Designing a minibinder for an RNA polymerase alpha subunit

The target is DNA-directed RNA polymerase subunit alpha from Caballeronia, possibly a single domain of it.

Target sequence: MSEEQEPRPRPTRAALHLPRRICNALDRDGLRTIDQLLQVDREHLRTLPGLGPGSVTEIEVALALYGLALKDGGPNE

Starting minibinder: SSWREEYIEKLREYQKQVRYLMERMSEENRRKLARFLKVLEKAERSVDEFTEEEAERIIEMLEDNLEEFKELAAEEEEERRRRRRRRRQ

Modelled complex:
């Protein structure tokens, strides 16, 4: 059991390099940190003004680059 | 000829490179990247939902991060070699 190499730090939301319109929509919903963002699913984000399905996919890809995913946000079949 | 075709072509090339790098990584990181690849497959299938600008940002984001994945793979391969060497010595 020698696998406790230094864990990679969680990125900040800013490290996702999301465009301002997406950041503004997330801010309005109180999703200002990665930990907060990970607590919502794709369907929640799709309800936010200013976020279309393409923007939600952009968020999902950005999170996935760091091995992260929205809450239980897998595709509905 | 369209930006959708360019998006899909670039995305597939990126997926190929990620798969190559995954073979050089630990099982833990391979599983993380396999999940990442599933997100990219979904993004490929969802191209009709994007604006051209959104597609361009996705590709830019991926290309900017490719070098980090290359470094991660190299670091893990070297770490495995060092651990094996220390255990023998």
């Amino acid at each position: 059991m020698s696998e406790e190499q230094e864990p990679r730090p969680r990125p900040t939301r800013a490290a996702l390099h999301l465009p301002r319109r997406i950041c503004n929509a997330l801010d309005r919903d109180g999703l200002r940190t990665i930990d907060q963002l990970l607590q919502v699913d794709r369907e929640h984000l799709r309800t936010l003004p200013g976020l279309g399905p393409g923007s939600v996919t952009e968020i999902e890809v950005a999170l996935a680059l760091y091995g992260l995913a929205l809450k239980d946000g897998g595709p509905n079949e | 000829s369209s930006w959708r075709e360019e998006y899909i072509e670039k995305l597939r090339e990126y997926q190929k490179q990620v798969r190559y790098l995954m073979e050089r990584m630990s099982e833990e990181n391979r599983r993380k990247l396999a999940r990442f690849l599933k997100v990219l497959e979904k993004a490929e299938r969802s191209v009709d939902e994007f604006t051209e600008e959104e597609a361009e940002r996705i590709i830019e984001m991926l290309e900017d991060n490719l070098e980090e994945f290359k470094e991660l793979a190299a670091e893990e391969e070297e770490e495995r070699r060092r651990r094996r060497r220390r255990r023998r010595q």

All structures and binding changes here are computational predictions, not experimental observations.

Q: The starting design is the first reference. In its second helix, Val39 touches the target's Glu60, Val61 and Ala64; in its third, Met61 touches the target's Val61, Ala62 and Leu65. What happens on changing valine 39 to leucine and methionine 61 to alanine?

A: Predicted binding is much weaker, with no reliable placement on the target. Leucine may crowd the interface, or alanine may leave a hydrophobic gap.

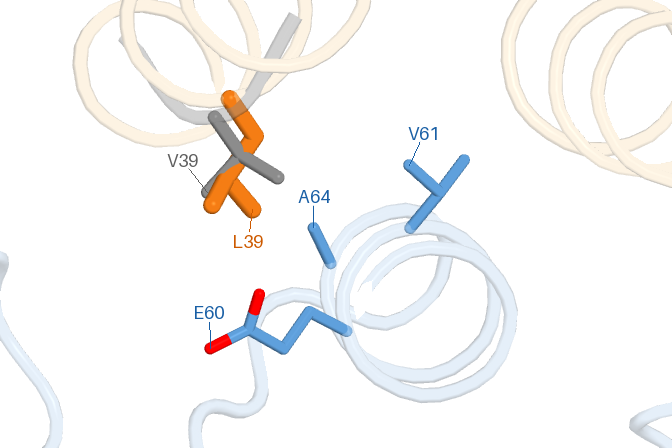
Binder Val39 to leucine, overlaid on the reference pose near target Glu60, Val61 and Ala64, with the old side chain gray, the new orange and the target blue. The close-ups each come from a single predicted structure, whose polar contacts are dashed; the description keeps to bonds found in a majority of the models.

Q: Glu6, in the binder's first helix, has no lasting target contact. What does changing glutamate 6 to arginine do?

A: It is predicted to be harmless but no help, so the reference stays. Arginine makes no lasting contact either, which probably explains why the charge reversal is tolerated.

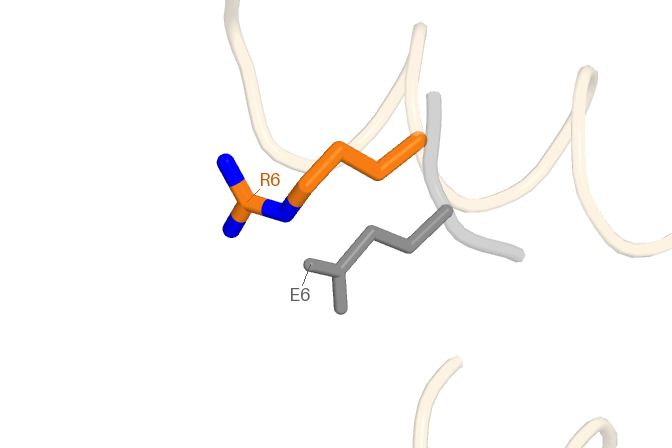
Binder Glu6 to arginine, with no target residue close enough to draw.

Q: Asn65, in the binder's third helix, rests against the target's Leu65. How does asparagine 65 to leucine fare?

A: The mutation is predicted to be very harmful, and no dependable complex emerges. Leucine looks a natural partner for another leucine, but its shape may not fit here.

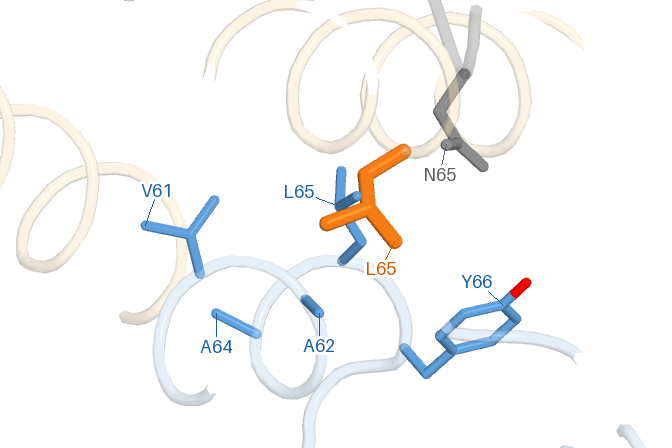
Binder Asn65 to leucine, overlaid on the reference pose near target Val61 and Leu65.

Q: Binder Ala43, in the second helix, grazes target Thr57 and Val61, while binder Phe69, in the third, meets target Leu65. What follows from alanine 43 to methionine with phenylalanine 69 to isoleucine?

A: Predicted binding is weaker. Met43 settles against Thr57 and Val61, but the binder shifts, Ile69 loses Leu65, and binder Val39 leaves target Val61. The added packing apparently fails to offset these losses.

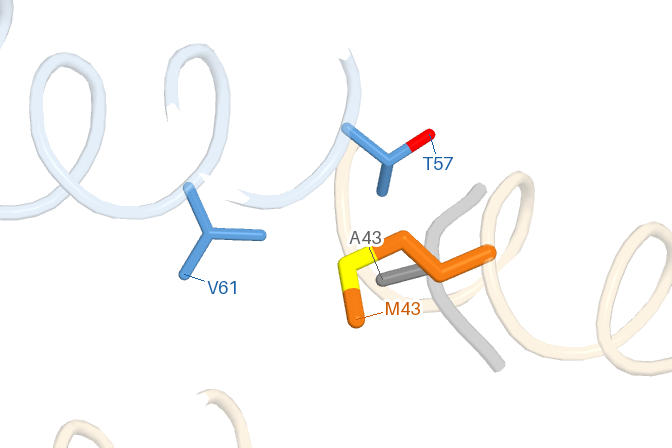
Binder Ala43 to methionine, beside target Thr57 and Val61.

Q: Phe36, in the binder's second helix, lies against target Ala64 and Leu65. What is the effect of phenylalanine 36 to tryptophan?

A: Much weaker binding is predicted. Tryptophan only brushes Leu65, and binder Met61 loses that residue. The larger ring probably cannot sit where phenylalanine does.

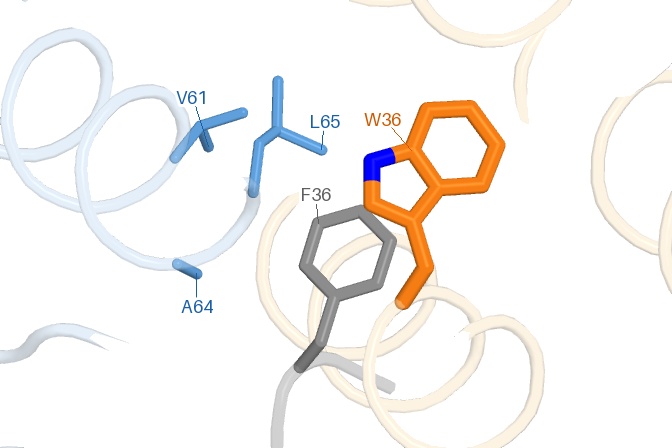
Binder Phe36 to tryptophan, near target Val61, Ala64 and Leu65.

Q: Binder Glu54, in the third helix, forms a salt bridge with target Arg21, hydrogen-bonds to Ser55 and touches Gly54. What about glutamate 54 to tyrosine, plus valine 39 to leucine at the contact with target Glu60, Val61 and Ala64?

A: The pair is predicted to be very harmful, leaving the binder's position uncertain. Tyrosine cannot form the salt bridge, but Leu39 also appeared in an earlier setback, so either could be responsible.

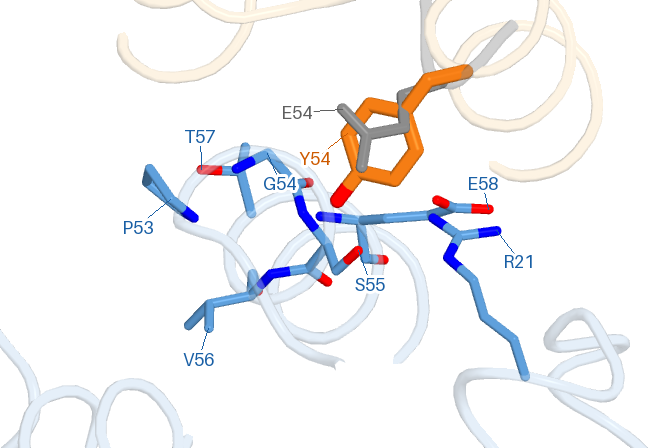
Binder Glu54 to tyrosine, overlaid on the reference pose near target Arg21, Gly54 and Ser55.

Q: Binder Ala43 skims target Thr57 and Val61, and binder Asn65 meets target Leu65. What comes of alanine 43 to isoleucine with asparagine 65 to valine?

A: Predicted binding is far weaker. Ile43 touches Thr57 and Val65 keeps Leu65, but the binder moves: its Phe36 leaves target Leu65 and its Glu54 stops hydrogen-bonding to target Ser55. Extra bulk at 43 may displace it, though neither mutation is tested alone.

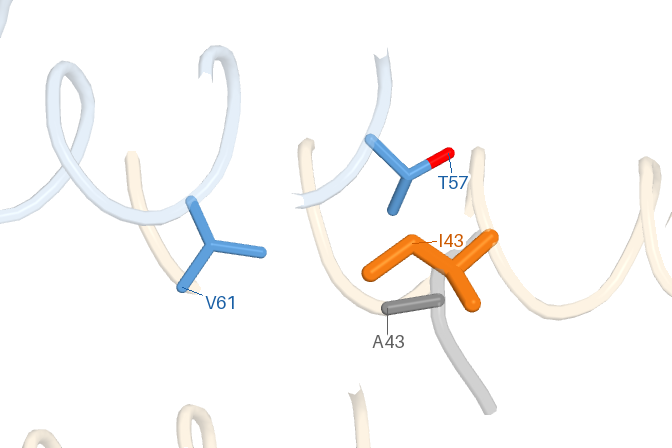
Binder Ala43 to isoleucine, beside target Thr57 and Val61.

Q: Binder Leu40, in the second helix, touches target Val61, and Phe50, in the following loop, covers target Gly54 and Thr57. How does the design do with leucine 40 to methionine and phenylalanine 50 to glutamine?

A: It is predicted to bind more weakly. Met40 has no stable contact, Gln50 only grazes its partners, and binder Phe36 and Phe69 also lose contacts. Thinner hydrophobic packing is the likely cost.

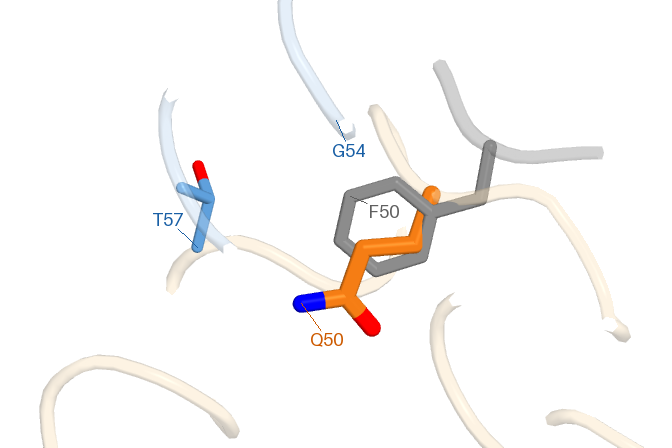
Binder Phe50 to glutamine, beside target Gly54 and Thr57.

Q: Arg35, in the binder's second helix, has no lasting target contact. What does arginine 35 to valine do?

A: Predicted binding is stronger, and this design becomes the reference. Valine nestles against target Ala64 and Gly67, small residues that plausibly suit a compact nonpolar partner. The binder shifts, giving up some contacts while its Lys32 reaches target Tyr66 and Gly67 and its Phe50 gains target Pro53.

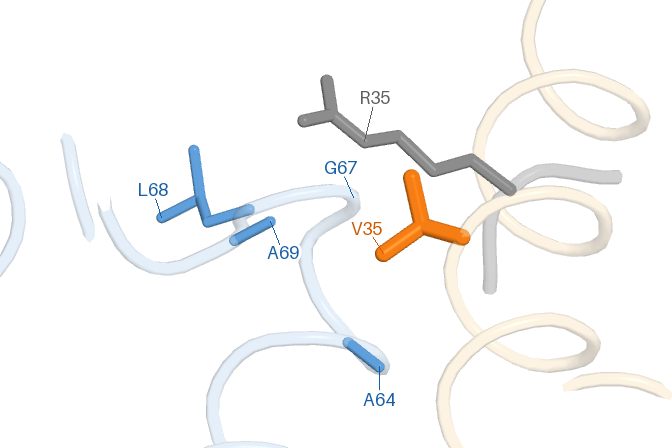
Binder Arg35 to valine, near target Ala64 and Gly67.

Q: Binder Lys42, in the second helix, forms a salt bridge with target Glu60 near the like-charged target Arg42. Binder Asn65 now hydrogen-bonds to the backbone of target Val61 and touches Leu65. What results from lysine 42 to alanine with asparagine 65 to histidine?

A: The combination is predicted to be very harmful. Ala42 loses touch with the target, and His65 keeps Leu65 without the hydrogen bond. Lost reach at 42 or an awkward ring at 65 could be the cause.

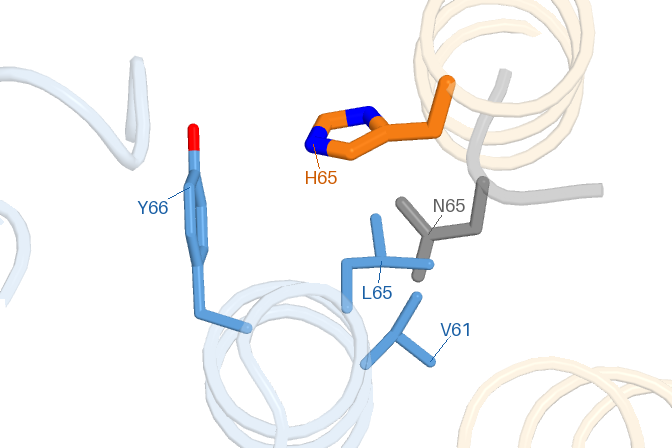
Binder Asn65 to histidine, near target Val61, Leu65 and Tyr66.

Q: Binder Phe50 now spans target Pro53, Gly54 and Thr57. How does phenylalanine 50 to leucine compare?

A: Predicted binding becomes much weaker. Leucine misses Pro53, and the binder shifts, pulling its Lys32 off target Tyr66 and Gly67 and its Val35 off target Ala64. A flat ring probably suits the exposed backbone around Gly54 better.

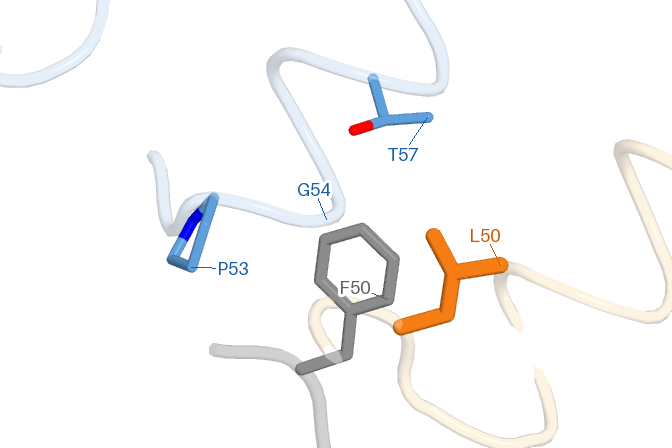
Binder Phe50 to leucine, beside target Pro53, Gly54 and Thr57.

Q: Binder Ala43 grazes target Thr57, and Arg57, in the binder's third helix, forms a salt bridge with target Glu58 near Arg21. What happens with alanine 43 to methionine and arginine 57 to leucine?

A: Far weaker binding is predicted, without a trustworthy bound arrangement. Leucine cannot pair with Glu58, and methionine again adds bulk at 43; their effects cannot be separated.

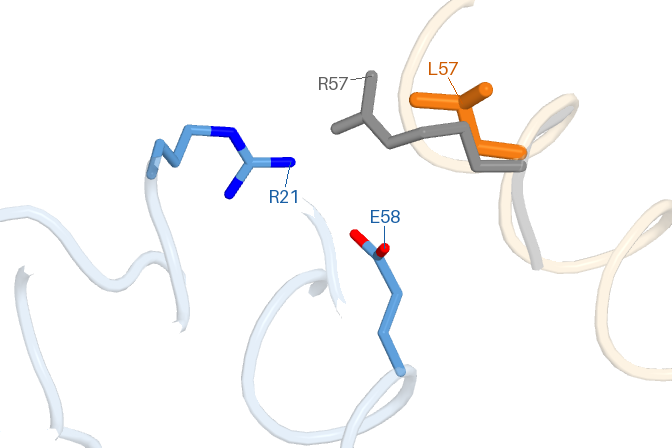
Binder Arg57 to leucine, overlaid on the reference pose near target Arg21 and Glu58.

Q: Binder Lys42 pairs with target Glu60 and sits near target Arg42. What is the effect of lysine 42 to leucine?

A: This is predicted to be very harmful. Leucine meets target Thr57 instead, and the binder moves, losing its Lys32 contacts with target Tyr66 and Gly67. A nonpolar side chain may be ill suited to this charged edge.

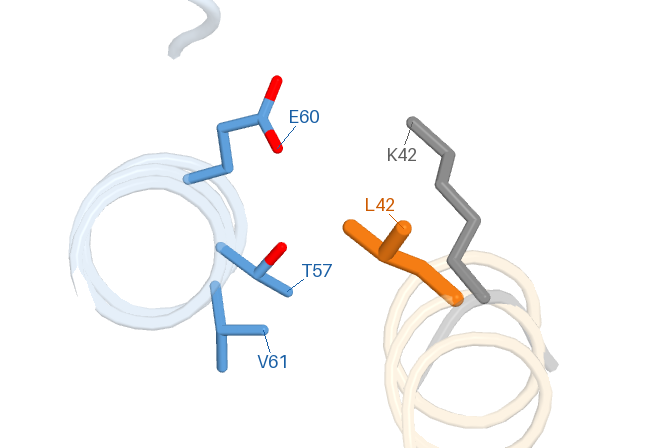
Binder Lys42 to leucine, with the old binder overlaid on the new pose, near target Thr57 and Glu60.

Q: Binder Glu28, in the second helix, just reaches target Arg8, while binder Lys42 pairs with target Glu60. What about glutamate 28 to threonine with lysine 42 to glutamine?

A: Predicted binding is essentially unchanged, and the reference stays. Thr28 makes no lasting contact, and Gln42 leans on target Arg42. The salt bridge thus seems dispensable, perhaps because glutamine stays long and polar while removing the repulsion from Arg42.

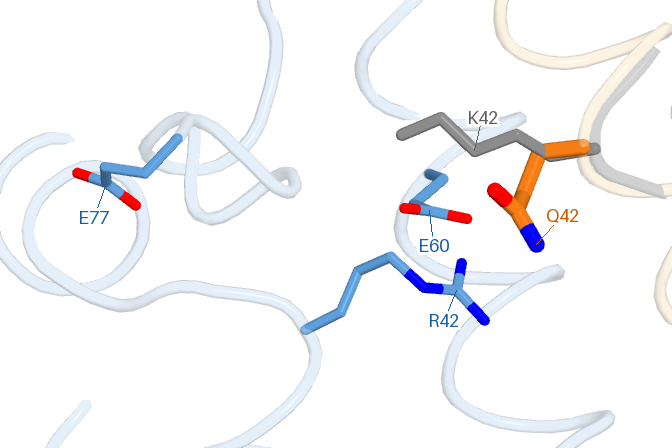
Binder Lys42 to glutamine, near target Arg42 and Glu60.

Q: Binder Lys32, in the second helix, touches target Tyr66 and Gly67 near Arg8. Binder Asn65 hydrogen-bonds to target Val61 and meets Leu65. How does lysine 32 to arginine with asparagine 65 to valine fare?

A: The pair is predicted to be helpful, making this the new reference. Arg32 keeps lysine's partners, while Val65 sits against target Val61 and Leu65. Compact valine may fit where leucine and histidine seemingly do not. However, it also appeared in the much poorer Ile43 design, and neither mutation can take sole credit here.

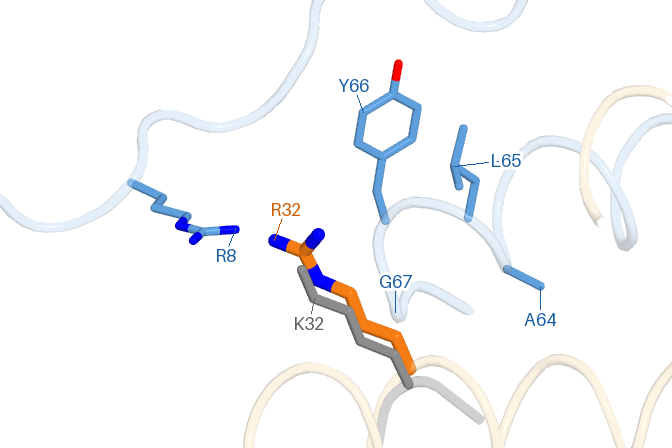
Binder Lys32 to arginine, near target Arg8, Tyr66 and Gly67.

Q: Glu68, in the binder's third helix, touches target Leu65. What does glutamate 68 to phenylalanine do?

A: Predicted binding is weaker. The ring keeps that contact, but binder Phe69 loses target Leu65 and binder Val65 loses target Val61. It may be crowding its neighbors.

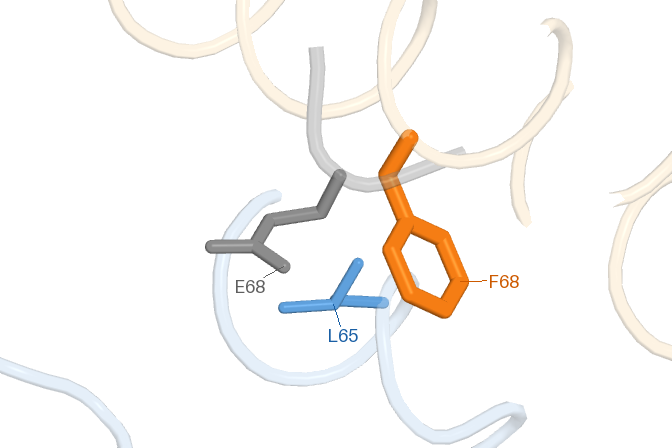
Binder Glu68 to phenylalanine, beside target Leu65.

Q: Binder Phe50 rests on target Pro53 and Gly54. What follows from phenylalanine 50 to methionine?

A: Binding is predicted to be much weaker. Methionine merely brushes Gly54, and binder Glu49 loses target Pro53. As with leucine, hydrophobicity alone seems unable to replace the ring.

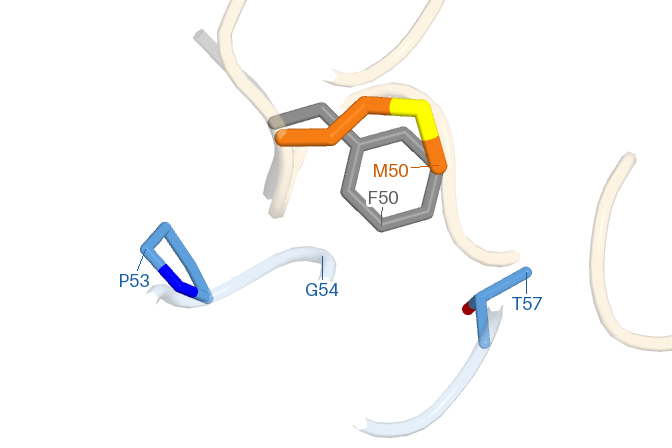
Binder Phe50 to methionine, near target Pro53, Gly54 and Thr57.

Q: Binder Glu28 now forms a salt bridge with target Arg8, and binder Val35 touches target Ala64 and Gly67. What comes of glutamate 28 to lysine with valine 35 to arginine?

A: Together they are predicted to be very harmful. Lys28 puts a positive charge beside Arg8, Arg35 finds no stable partner, and binder Arg32 leaves target Gly67. Undoing the earlier gain at 35 probably contributes, and repulsion may add to it.

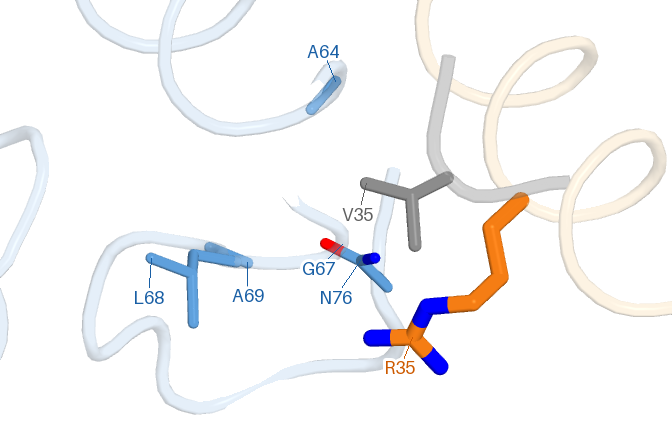
Binder Val35 to arginine, near target Ala64 and Gly67.

The best design overall carries arginine 35 to valine, lysine 32 to arginine and asparagine 65 to valine. Its predicted binding is much stronger than the starting design's, and its interface is modelled with confidence.

Final minibinder: SSWREEYIEKLREYQKQVRYLMERMSEENRRRLAVFLKVLEKAERSVDEFTEEEAERIIEMLEDVLEEFKELAAEEEEERRRRRRRRRQ

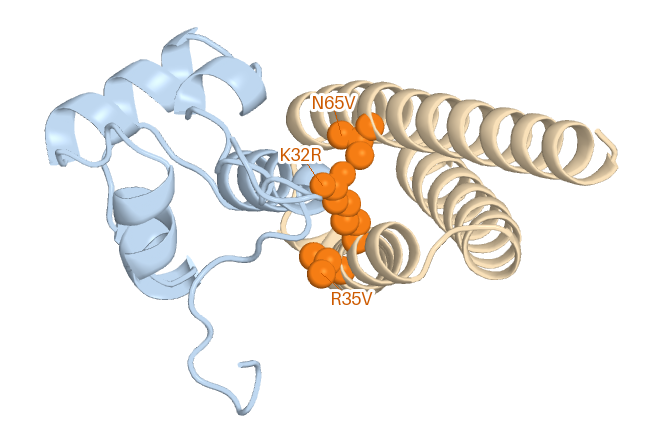
The final complex, with the target pale blue, the binder pale orange and the side chains that differ from the start as orange spheres.

The predictions favor closely fitted hydrophobic packing along the target's Val61, Ala62, Ala64 and Leu65, supplied by binder Phe36, Val39, Met61, Leu62, Val65 and Phe69. They also favor a compact nonpolar residue at binder position 35, against target Ala64 and Gly67, and phenylalanine at 50, over target Pro53 and Gly54. Around the edge, long polar side chains appear to suit the binder: Arg32 by target Tyr66, lysine or glutamine at 42, and Glu28 and Glu49 opposite target Arg8 and Arg46.

The predictions argue against tryptophan at binder position 36, leucine at 42 or 65, phenylalanine at 68, and any tested replacement for Phe50. Enlarging Val39 or Ala43, or making Glu54 or Arg57 hydrophobic, also looks risky, though those mutations come only in pairs. Fit appears to matter more to this target than added hydrophobic bulk.